# Editing a minibinder against a Psychrobacter surface-adhesin E family protein

Let's begin with the surface our binder covers: a stretch of beta strands, bordered by loops and helical turns, where aromatic side chains lie among charged and polar ones. It belongs to a surface-adhesin E family protein from Psychrobacter.

Here is the target: MDNFRLFAAVMLYSILANNFNYFCEVFLKKLAVILFSGFLFTYANASNWVQVHSDLEQKRYVYVDIESISVQGEYKQVLSKRIAIEDKIYFIVFNSYDCKSNPMRVKTTYFTSYNLDGSVRYSGSKSNFFEPLSPGTASKLEADFVCNF

And here is our starting minibinder, 87 residues long: MEEKELTEEEKKREELVEKIYRFLVDLVEKHGPSINPEKLAEMVEAILDVAENEKDPREIERKVRMAIKEYLGEKADYYLFRFYRFL

Backbone model:
Amino acid sequence: MDNFRLFAAVMLYSILANNFNYFCEVFLKKLAVILFSGFLFTYANASNWVQVHSDLEQKRYVYVDIESISVQGEYKQVLSKRIAIEDKIYFIVFNSYDCKSNPMRVKTTYFTSYNLDGSVRYSGSKSNFFEPLSPGTASKLEADFVCNF
Amino acid sequence: MEEKELTEEEKKREELVEKIYRFLVDLVEKHGPSINPEKLAEMVEAILDVAENEKDPREIERKVRMAIKEYLGEKADYYLFRFYRFL
Repeated sequence: MDNFRLFAAVMLYSILANNFNYFCEVFLKKLAVILFSGFLFTYANASNWVQVHSDLEQKRYVYVDIESISVQGEYKQVLSKRIAIEDKIYFIVFNSYDCKSNPMRVKTTYFTSYNLDGSVRYSGSKSNFFEPLSPGTASKLEADFVCNF
Repeated sequence: MEEKELTEEEKKREELVEKIYRFLVDLVEKHGPSINPEKLAEMVEAILDVAENEKDPREIERKVRMAIKEYLGEKADYYLFRFYRFL
């Protein structure tokens, strides 16, 4: 019994020590594949992108994934895609809207920017605060669409 | 009479300049501590100069985007997204 425990502990420690670099490398590669596959899966499943605003002259577009719209308490949440062709980037953001306040408010909790080929440029969590929406803006138009959906 | 009418382009310019001012106020108030003060001041001055001297709204917007990219470094994409939220 005691010899078996000692043997198992030595084997476990040896496995951890010998495989740490290999495990970290394999884990990081698997994590990268999972993140990349998750992106491709989300991209393939975002077939319900509805355009809520366009500026044809500046070649900028705002889309909402209408299948992502969900209610959380008093708020509506949505994935939004914003394309800026002349800057050769697009954004995927997660917006939460306070539809009942006047003016309506938005919180963007996650932000990722992409090159037009789909490679990631920058990603991060950006806001924990609701901010009022200004009239006559693309963000107000997105809020109006989402809040009346 | 044409002398009494603002051109559509002049109207667009005035609206854009107002949105740029709102963006700059928001940036300084909410994100100023995250930005090098000297770079922030230089960028604001450059943008205000564009807003005062450039008449073509498309050039104003382009120059503002270039200033954001030039002065705000690695996080320029996020601040560009915030600028677009005001448009």

The binder lays helix 4 across the strands, while helices 1 and 3 meet the borders. All structures and outcomes here are computed rather than measured, so real binding may differ. Each step edits the best binder so far, which we'll call the incumbent.

## Step 1: p.Lys30Thr + p.Lys75Arg

Lys30, on helix 1, forms a salt bridge with target Glu131, and Lys75, on helix 4, rests against target Tyr122. Changing them to threonine and arginine is predicted to be neutral, so we keep the starting design.

Thr30 now touches target Phe129. Arg75 hydrogen-bonds to target Tyr122 but sits near the target's positive Lys126, so gains and losses may cancel.

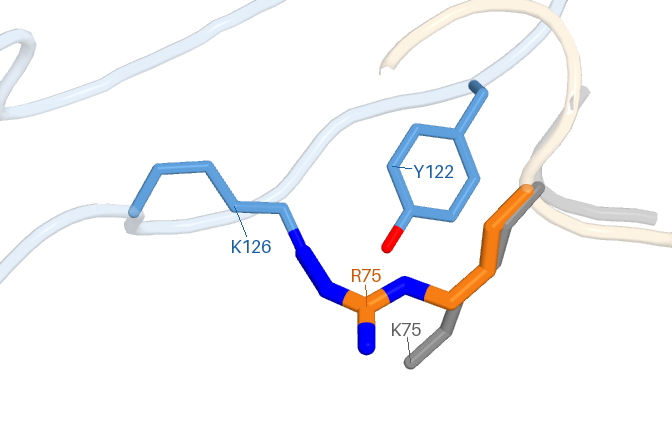
Here is p.Lys75Arg beside target Tyr122 and Lys126, with the old side chain gray, the new one orange and target residues blue. The close-ups each come from a single predicted structure, whose polar contacts are dashed; the description keeps to bonds found in a majority of the models.

## Step 2: p.Phe81Tyr + p.Tyr84Glu

On helix 4, Phe81 nestles among target Arg82, Phe91, Val93, Thr108 and Phe111. Tyr84 lies against target Arg60, Ala84 and Phe91 and hydrogen-bonds to Asp87. With tyrosine at 81 and glutamate at 84, computed binding goes down.

Tyr81 adds hydrogen bonds to target Asn95 and Thr108. Glu84 pairs with target Arg82 but gives up the old ring's contacts, plausibly the greater cost.

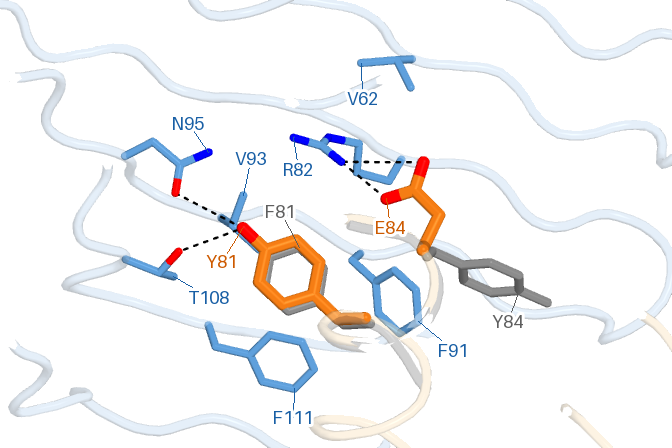
We see p.Phe81Tyr + p.Tyr84Glu with target Arg82, Phe91, Asn95 and Thr108.

## Step 3: p.Arg65Lys

Arg65, on helix 3, bridges to target Glu86 and Asp87, close to the target's Arg60. Lysine here leaves computed binding about level, and the incumbent stays. Lys65 still pairs with target Asp87, which suggests that either positive side chain serves.

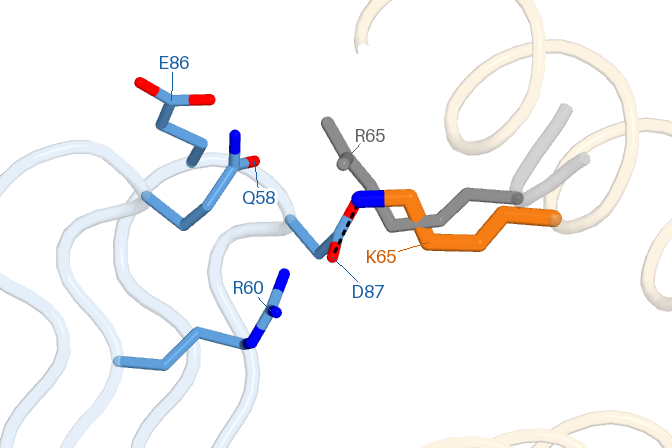
This is p.Arg65Lys among target Arg60, Glu86 and Asp87.

## Step 4: p.Lys30Pro

Back on helix 1, Lys30, the partner of target Glu131, becomes proline. The edit is predicted to be neutral and isn't kept. Pro30 makes no lasting contact, though binder His31 now meets target Phe129. Apparently the lysine's salt bridge is dispensable.

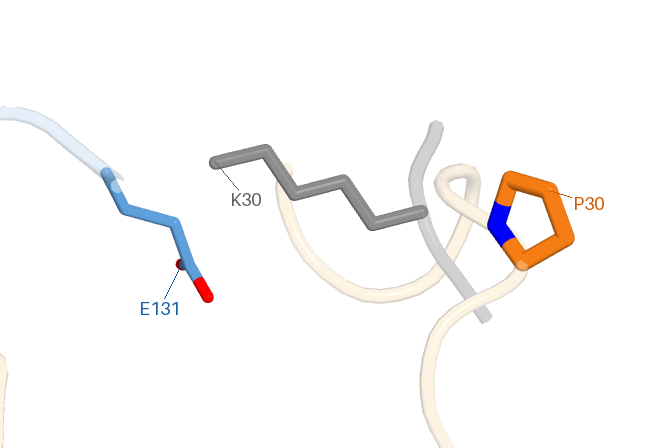
Target Glu131 appears alongside p.Lys30Pro.

## Step 5: p.Tyr78Phe + p.Tyr84His

Tyr78, on helix 4, leans on target Phe111, and Tyr84 reaches target Arg60, Ala84, Asp87 and Phe91. Swapping in phenylalanine and histidine is computed to be unfavorable.

Yet both new rings retain those partners, and Phe78 adds target Lys126. Binder Leu80 slips off target Asp87, but the contacts offer no clear explanation.

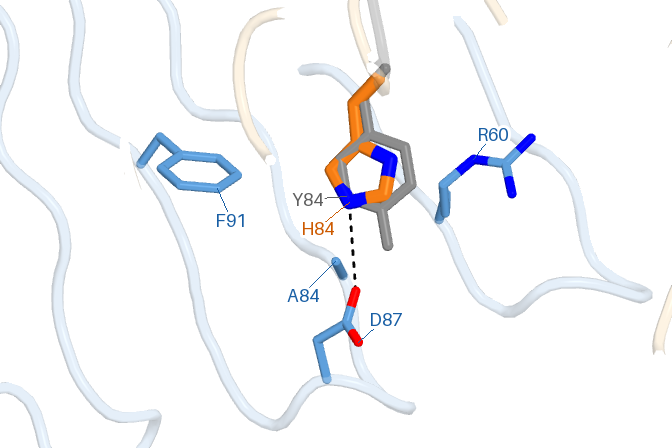
Here p.Tyr84His is drawn with target Arg60, Ala84, Asp87 and Phe91.

## Step 6: p.Glu61Arg + p.Lys69Glu

Now we reverse charges on helix 3, where Glu61 pairs with target Arg60 and Lys69 with target Asp87. This variant is predicted to bind more weakly.

Both bridges vanish: Arg61 keeps only the contact with target Gln58, and Glu69 grazes target Arg121. Each now shares its former partner's charge, a likely mismatch.

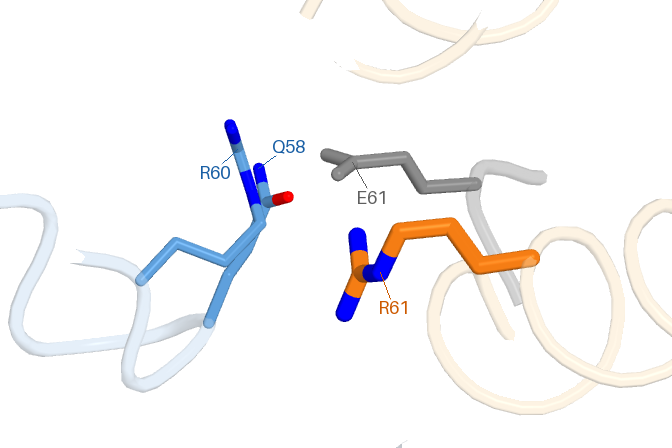
We see p.Glu61Arg near target Gln58 and Arg60.

## Step 7: p.Glu61Gln + p.Phe81Tyr

Glu61, touching target Gln58 and Arg60, becomes an amide, while Phe81, seated against target Phe91, Val93 and Phe111, acquires a hydroxyl. The pair is predicted to bind more tightly, and both edits enter the incumbent.

Gln61 hydrogen-bonds to target Arg60. Tyr81 preserves the ring's packing and bonds to target Asn95 and Thr108, seemingly suiting a greasy patch with a polar edge. Those bonds also form in step 2, where Glu84 may mask a benefit, but neither edit is tested alone.

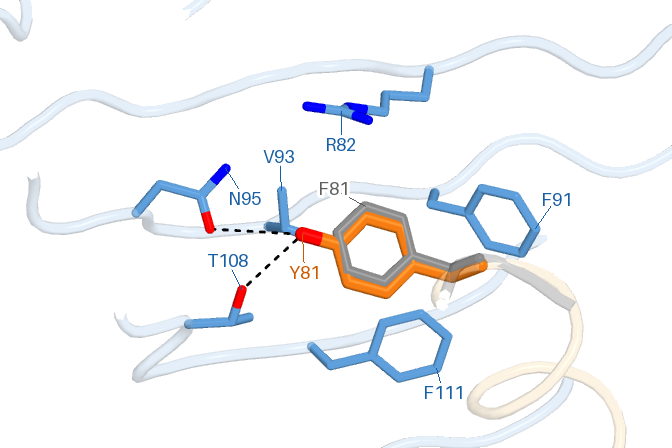
With the old binder laid onto the new pose, p.Phe81Tyr appears among target Phe91, Asn95, Thr108 and Phe111.

## Step 8: p.Asp77Leu

Asp77, on helix 4, touches target Phe111, hydrogen-bonds to Ser113 and forms a salt bridge with Arg121. Leucine in its place is predicted to be deleterious. It still contacts target Ser113 and Arg121, but offers neither charge nor a hydrogen-bonding group, which probably explains the loss.

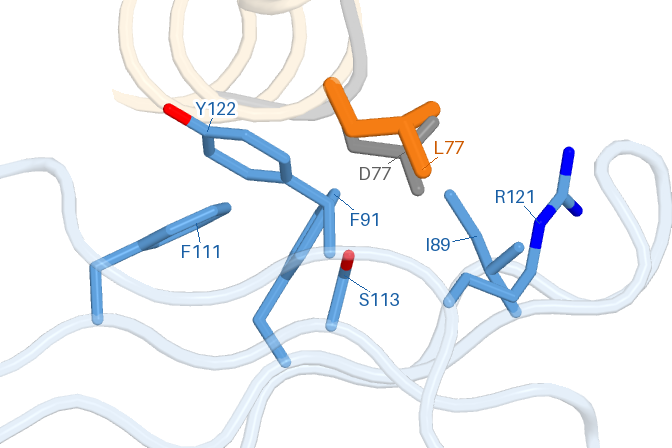
This is p.Asp77Leu with target Phe111, Ser113 and Arg121.

## Step 9: p.Pro33Val + p.Leu80Asn

Pro33, on helix 1, has no regular target partner, while Leu80, on helix 4, lies against target Asp87 and Phe91. With valine and asparagine there, computed binding goes down.

Neither newcomer holds on to the target, and binder Arg65 and Lys69 lose bridges to target Glu86 and Asp87, respectively. Lost leucine packing may be responsible, though replacing proline could also alter the fold.

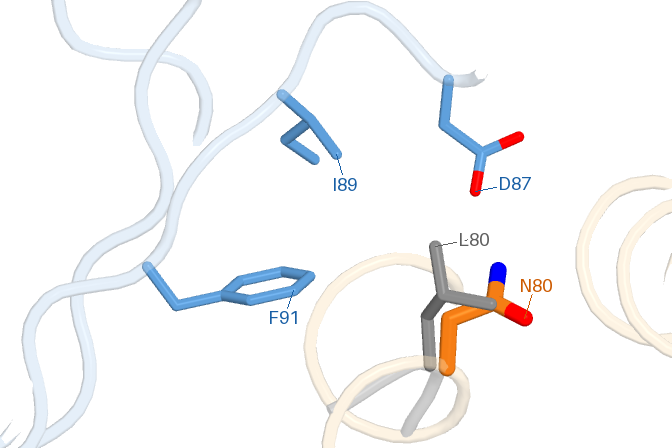
Target Asp87, Ile89 and Phe91 accompany p.Leu80Asn.

## Step 10: p.Leu40Met

Leu40 sits on helix 2, without sustained target contact. Methionine is predicted to be neutral, so the incumbent stands. Met40 doesn't engage the target either, and one hydrophobic side chain presumably stands in for another.

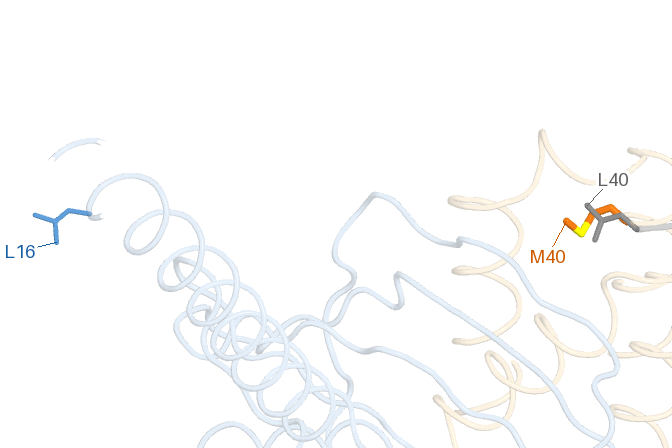
Here p.Leu40Met is drawn with target Leu16.

## Step 11: p.Glu14Leu

Glu14, on helix 1, also lacks a steady partner. As leucine it leaves computed binding essentially unchanged, and we don't carry it forward. Leu14 stays off the interface, and new contacts elsewhere, including binder Arg22 with target Ser134, seem to add little.

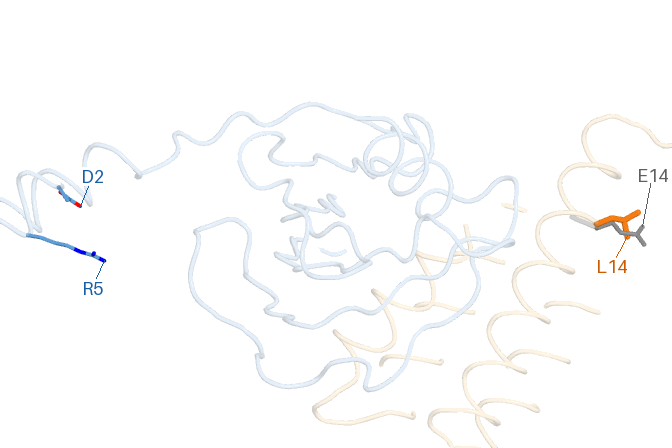
We see p.Glu14Leu with target Asp2 and Arg5.

## Step 12: p.Val17Asp + p.Tyr84Ala

Val17, off the interface on helix 1, becomes aspartate. Tyr84, which contacts target Arg60, Asp87 and Phe91, shrinks to alanine. The result is predicted to bind far more weakly.

Ala84 only brushes target Arg60 and Arg82, and Asp17 finds no partner. The missing ring is a likely cause, but the new charge could also destabilize the binder.

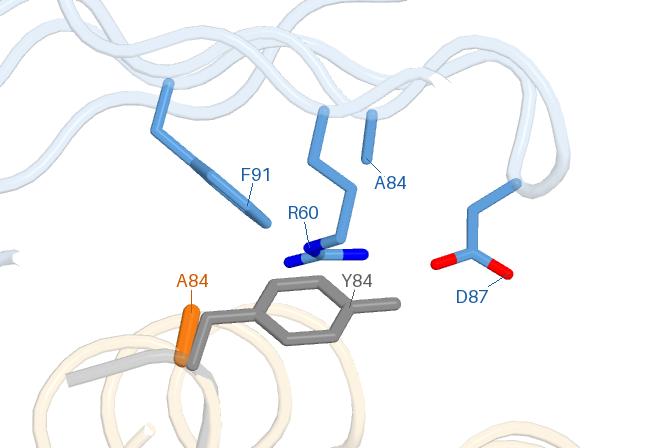
This is p.Tyr84Ala beside target Arg60, Asp87 and Phe91.

## Step 13: p.Leu24Met + p.Asp77Tyr

Leu24, on helix 1 with no lasting target contact, becomes methionine, and Asp77, the partner of target Ser113 and Arg121, becomes tyrosine. Computed binding goes down sharply.

The binder can't be placed reliably, so we have no contacts to read. A bulky ring may fit poorly where the small acid sits, but that's conjecture.

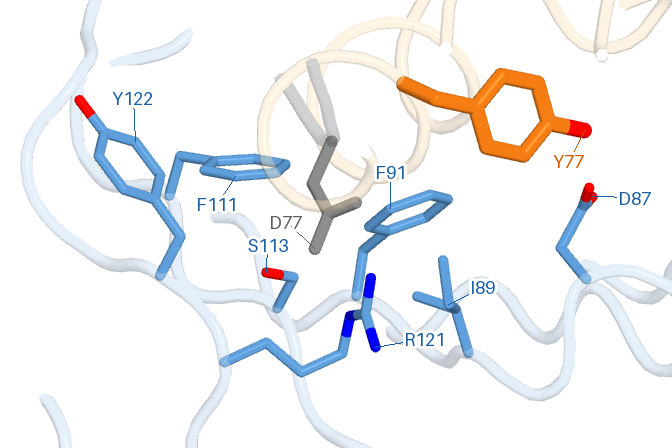
With the variant laid onto the incumbent's pose, p.Asp77Tyr appears near target Phe111, Ser113 and Arg121.

## Step 14: p.Tyr78Ile

In this incumbent, Tyr78 rests on target Phe111 and Ser125. Isoleucine is computed to be unfavorable. It touches target Phe111, Tyr122 and Lys126, but binder Tyr81 loses its bond to target Asn95. Perhaps a flat ring seats helix 4 better than a branched side chain does.

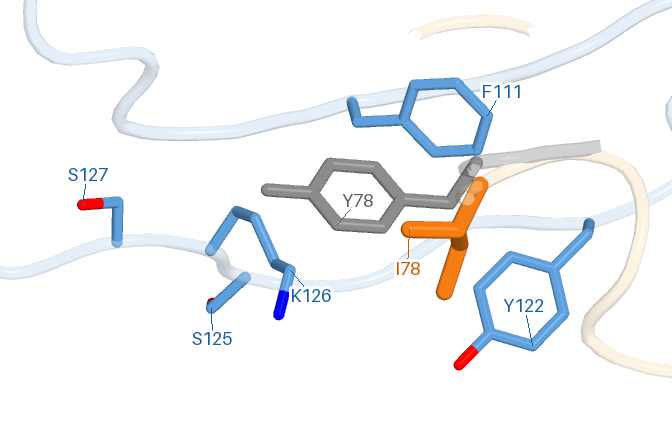
Here is p.Tyr78Ile among target Phe111, Tyr122, Ser125 and Lys126.

## Step 15: p.Pro37Met + p.Asp77His

Pro37, off the interface on helix 2, becomes methionine, while Asp77, bonded to target Ser113 and Arg121, becomes histidine. The combination is predicted to be strongly deleterious.

His77 keeps the bond to target Ser113 and touches Ile89 and Arg121, but the salt bridge is gone. That again points to the negative charge, although the proline edit may contribute.

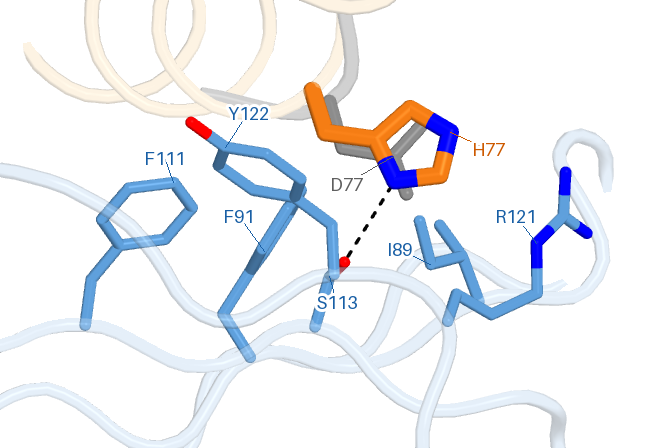
We see p.Asp77His with target Ile89, Ser113 and Arg121.

## Step 16: p.Arg65Gln + p.Phe86Leu

Arg65 pairs with target Glu86 and Asp87, whereas binder Phe86, on helix 4, merely skims target Ser134 and Thr137. With glutamine and leucine, the binder is predicted to bind more weakly.

Gln65 hardly reaches target Asp87, and Leu86 grazes target Thr137. Since lysine is tolerated at 65, the lost positive charge is our likelier explanation.

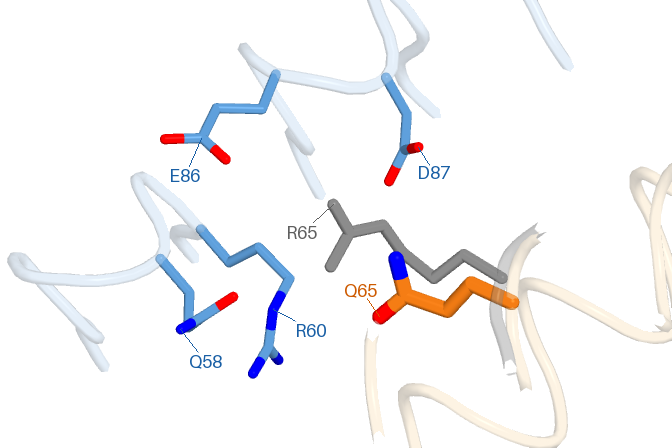
Target Arg60, Glu86 and Asp87 are drawn around p.Arg65Gln.

## Step 17: p.Arg85Gly

Arg85, near the end of helix 4, bridges to target Glu131 and presses against Ser139. Removing its side chain is predicted to be beneficial, and this variant becomes the incumbent.

The Gly85 backbone now hydrogen-bonds to target Ser139, including a link from backbone to backbone, and binder His31 bonds to target Glu131. Glycine probably permits a closer approach, outweighing the lost bridge and the packing of binder Leu80 and Tyr84 on target Phe91, which also disappears.

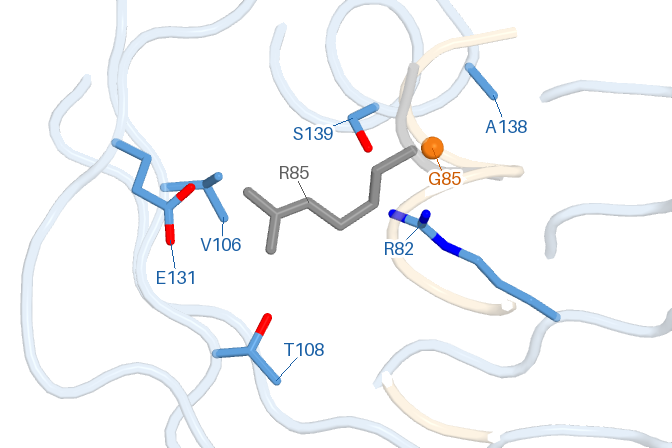
This is p.Arg85Gly beside target Glu131, Ala138 and Ser139.

## The design with p.Glu61Gln + p.Phe81Tyr + p.Arg85Gly

Our best design carries the edits from steps 7 and 17, and is predicted to bind far more tightly than the start.

Here is its sequence: MEEKELTEEEKKREELVEKIYRFLVDLVEKHGPSINPEKLAEMVEAILDVAENEKDPREIQRKVRMAIKEYLGEKADYYLYRFYGFL

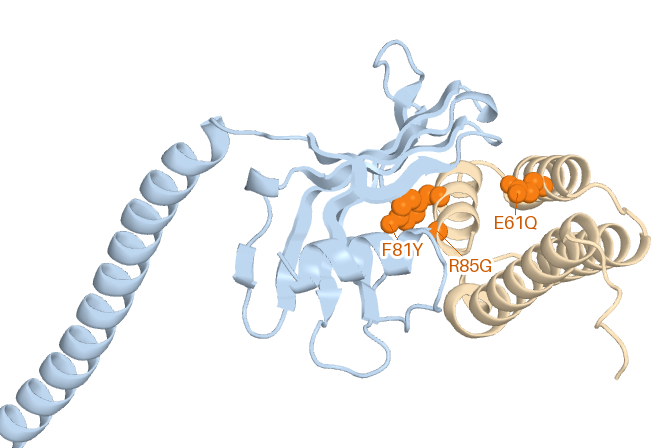
The whole complex shows the target in pale blue and the binder in pale orange, with side chains that differ from the start as orange spheres.

## What this target wants

So what do the predictions favor? Helix 4 carries the center of the interface. They favor a small acid at binder position 77, facing target Ser113 and Arg121, and tyrosines at 78, 81 and 84, with rings for packing and, at 81 and 84, hydroxyls for hydrogen bonds. At 85 they favor glycine, whose backbone meets target Ser139.

On helix 3, they favor glutamine at 61 opposite target Arg60, and positive charges at 65 and 69 opposite target Asp87. Remember that our evidence for 61, 69, 81 and 84 comes from paired edits. Positions 14, 30 and 40 tolerate the changes tried without a predicted gain.

Finally, the predictions argue against losing the acid at 77, removing the rings at 78 or 84, or reversing the charges at 61 and 69 together, and more tentatively against making Leu80 polar.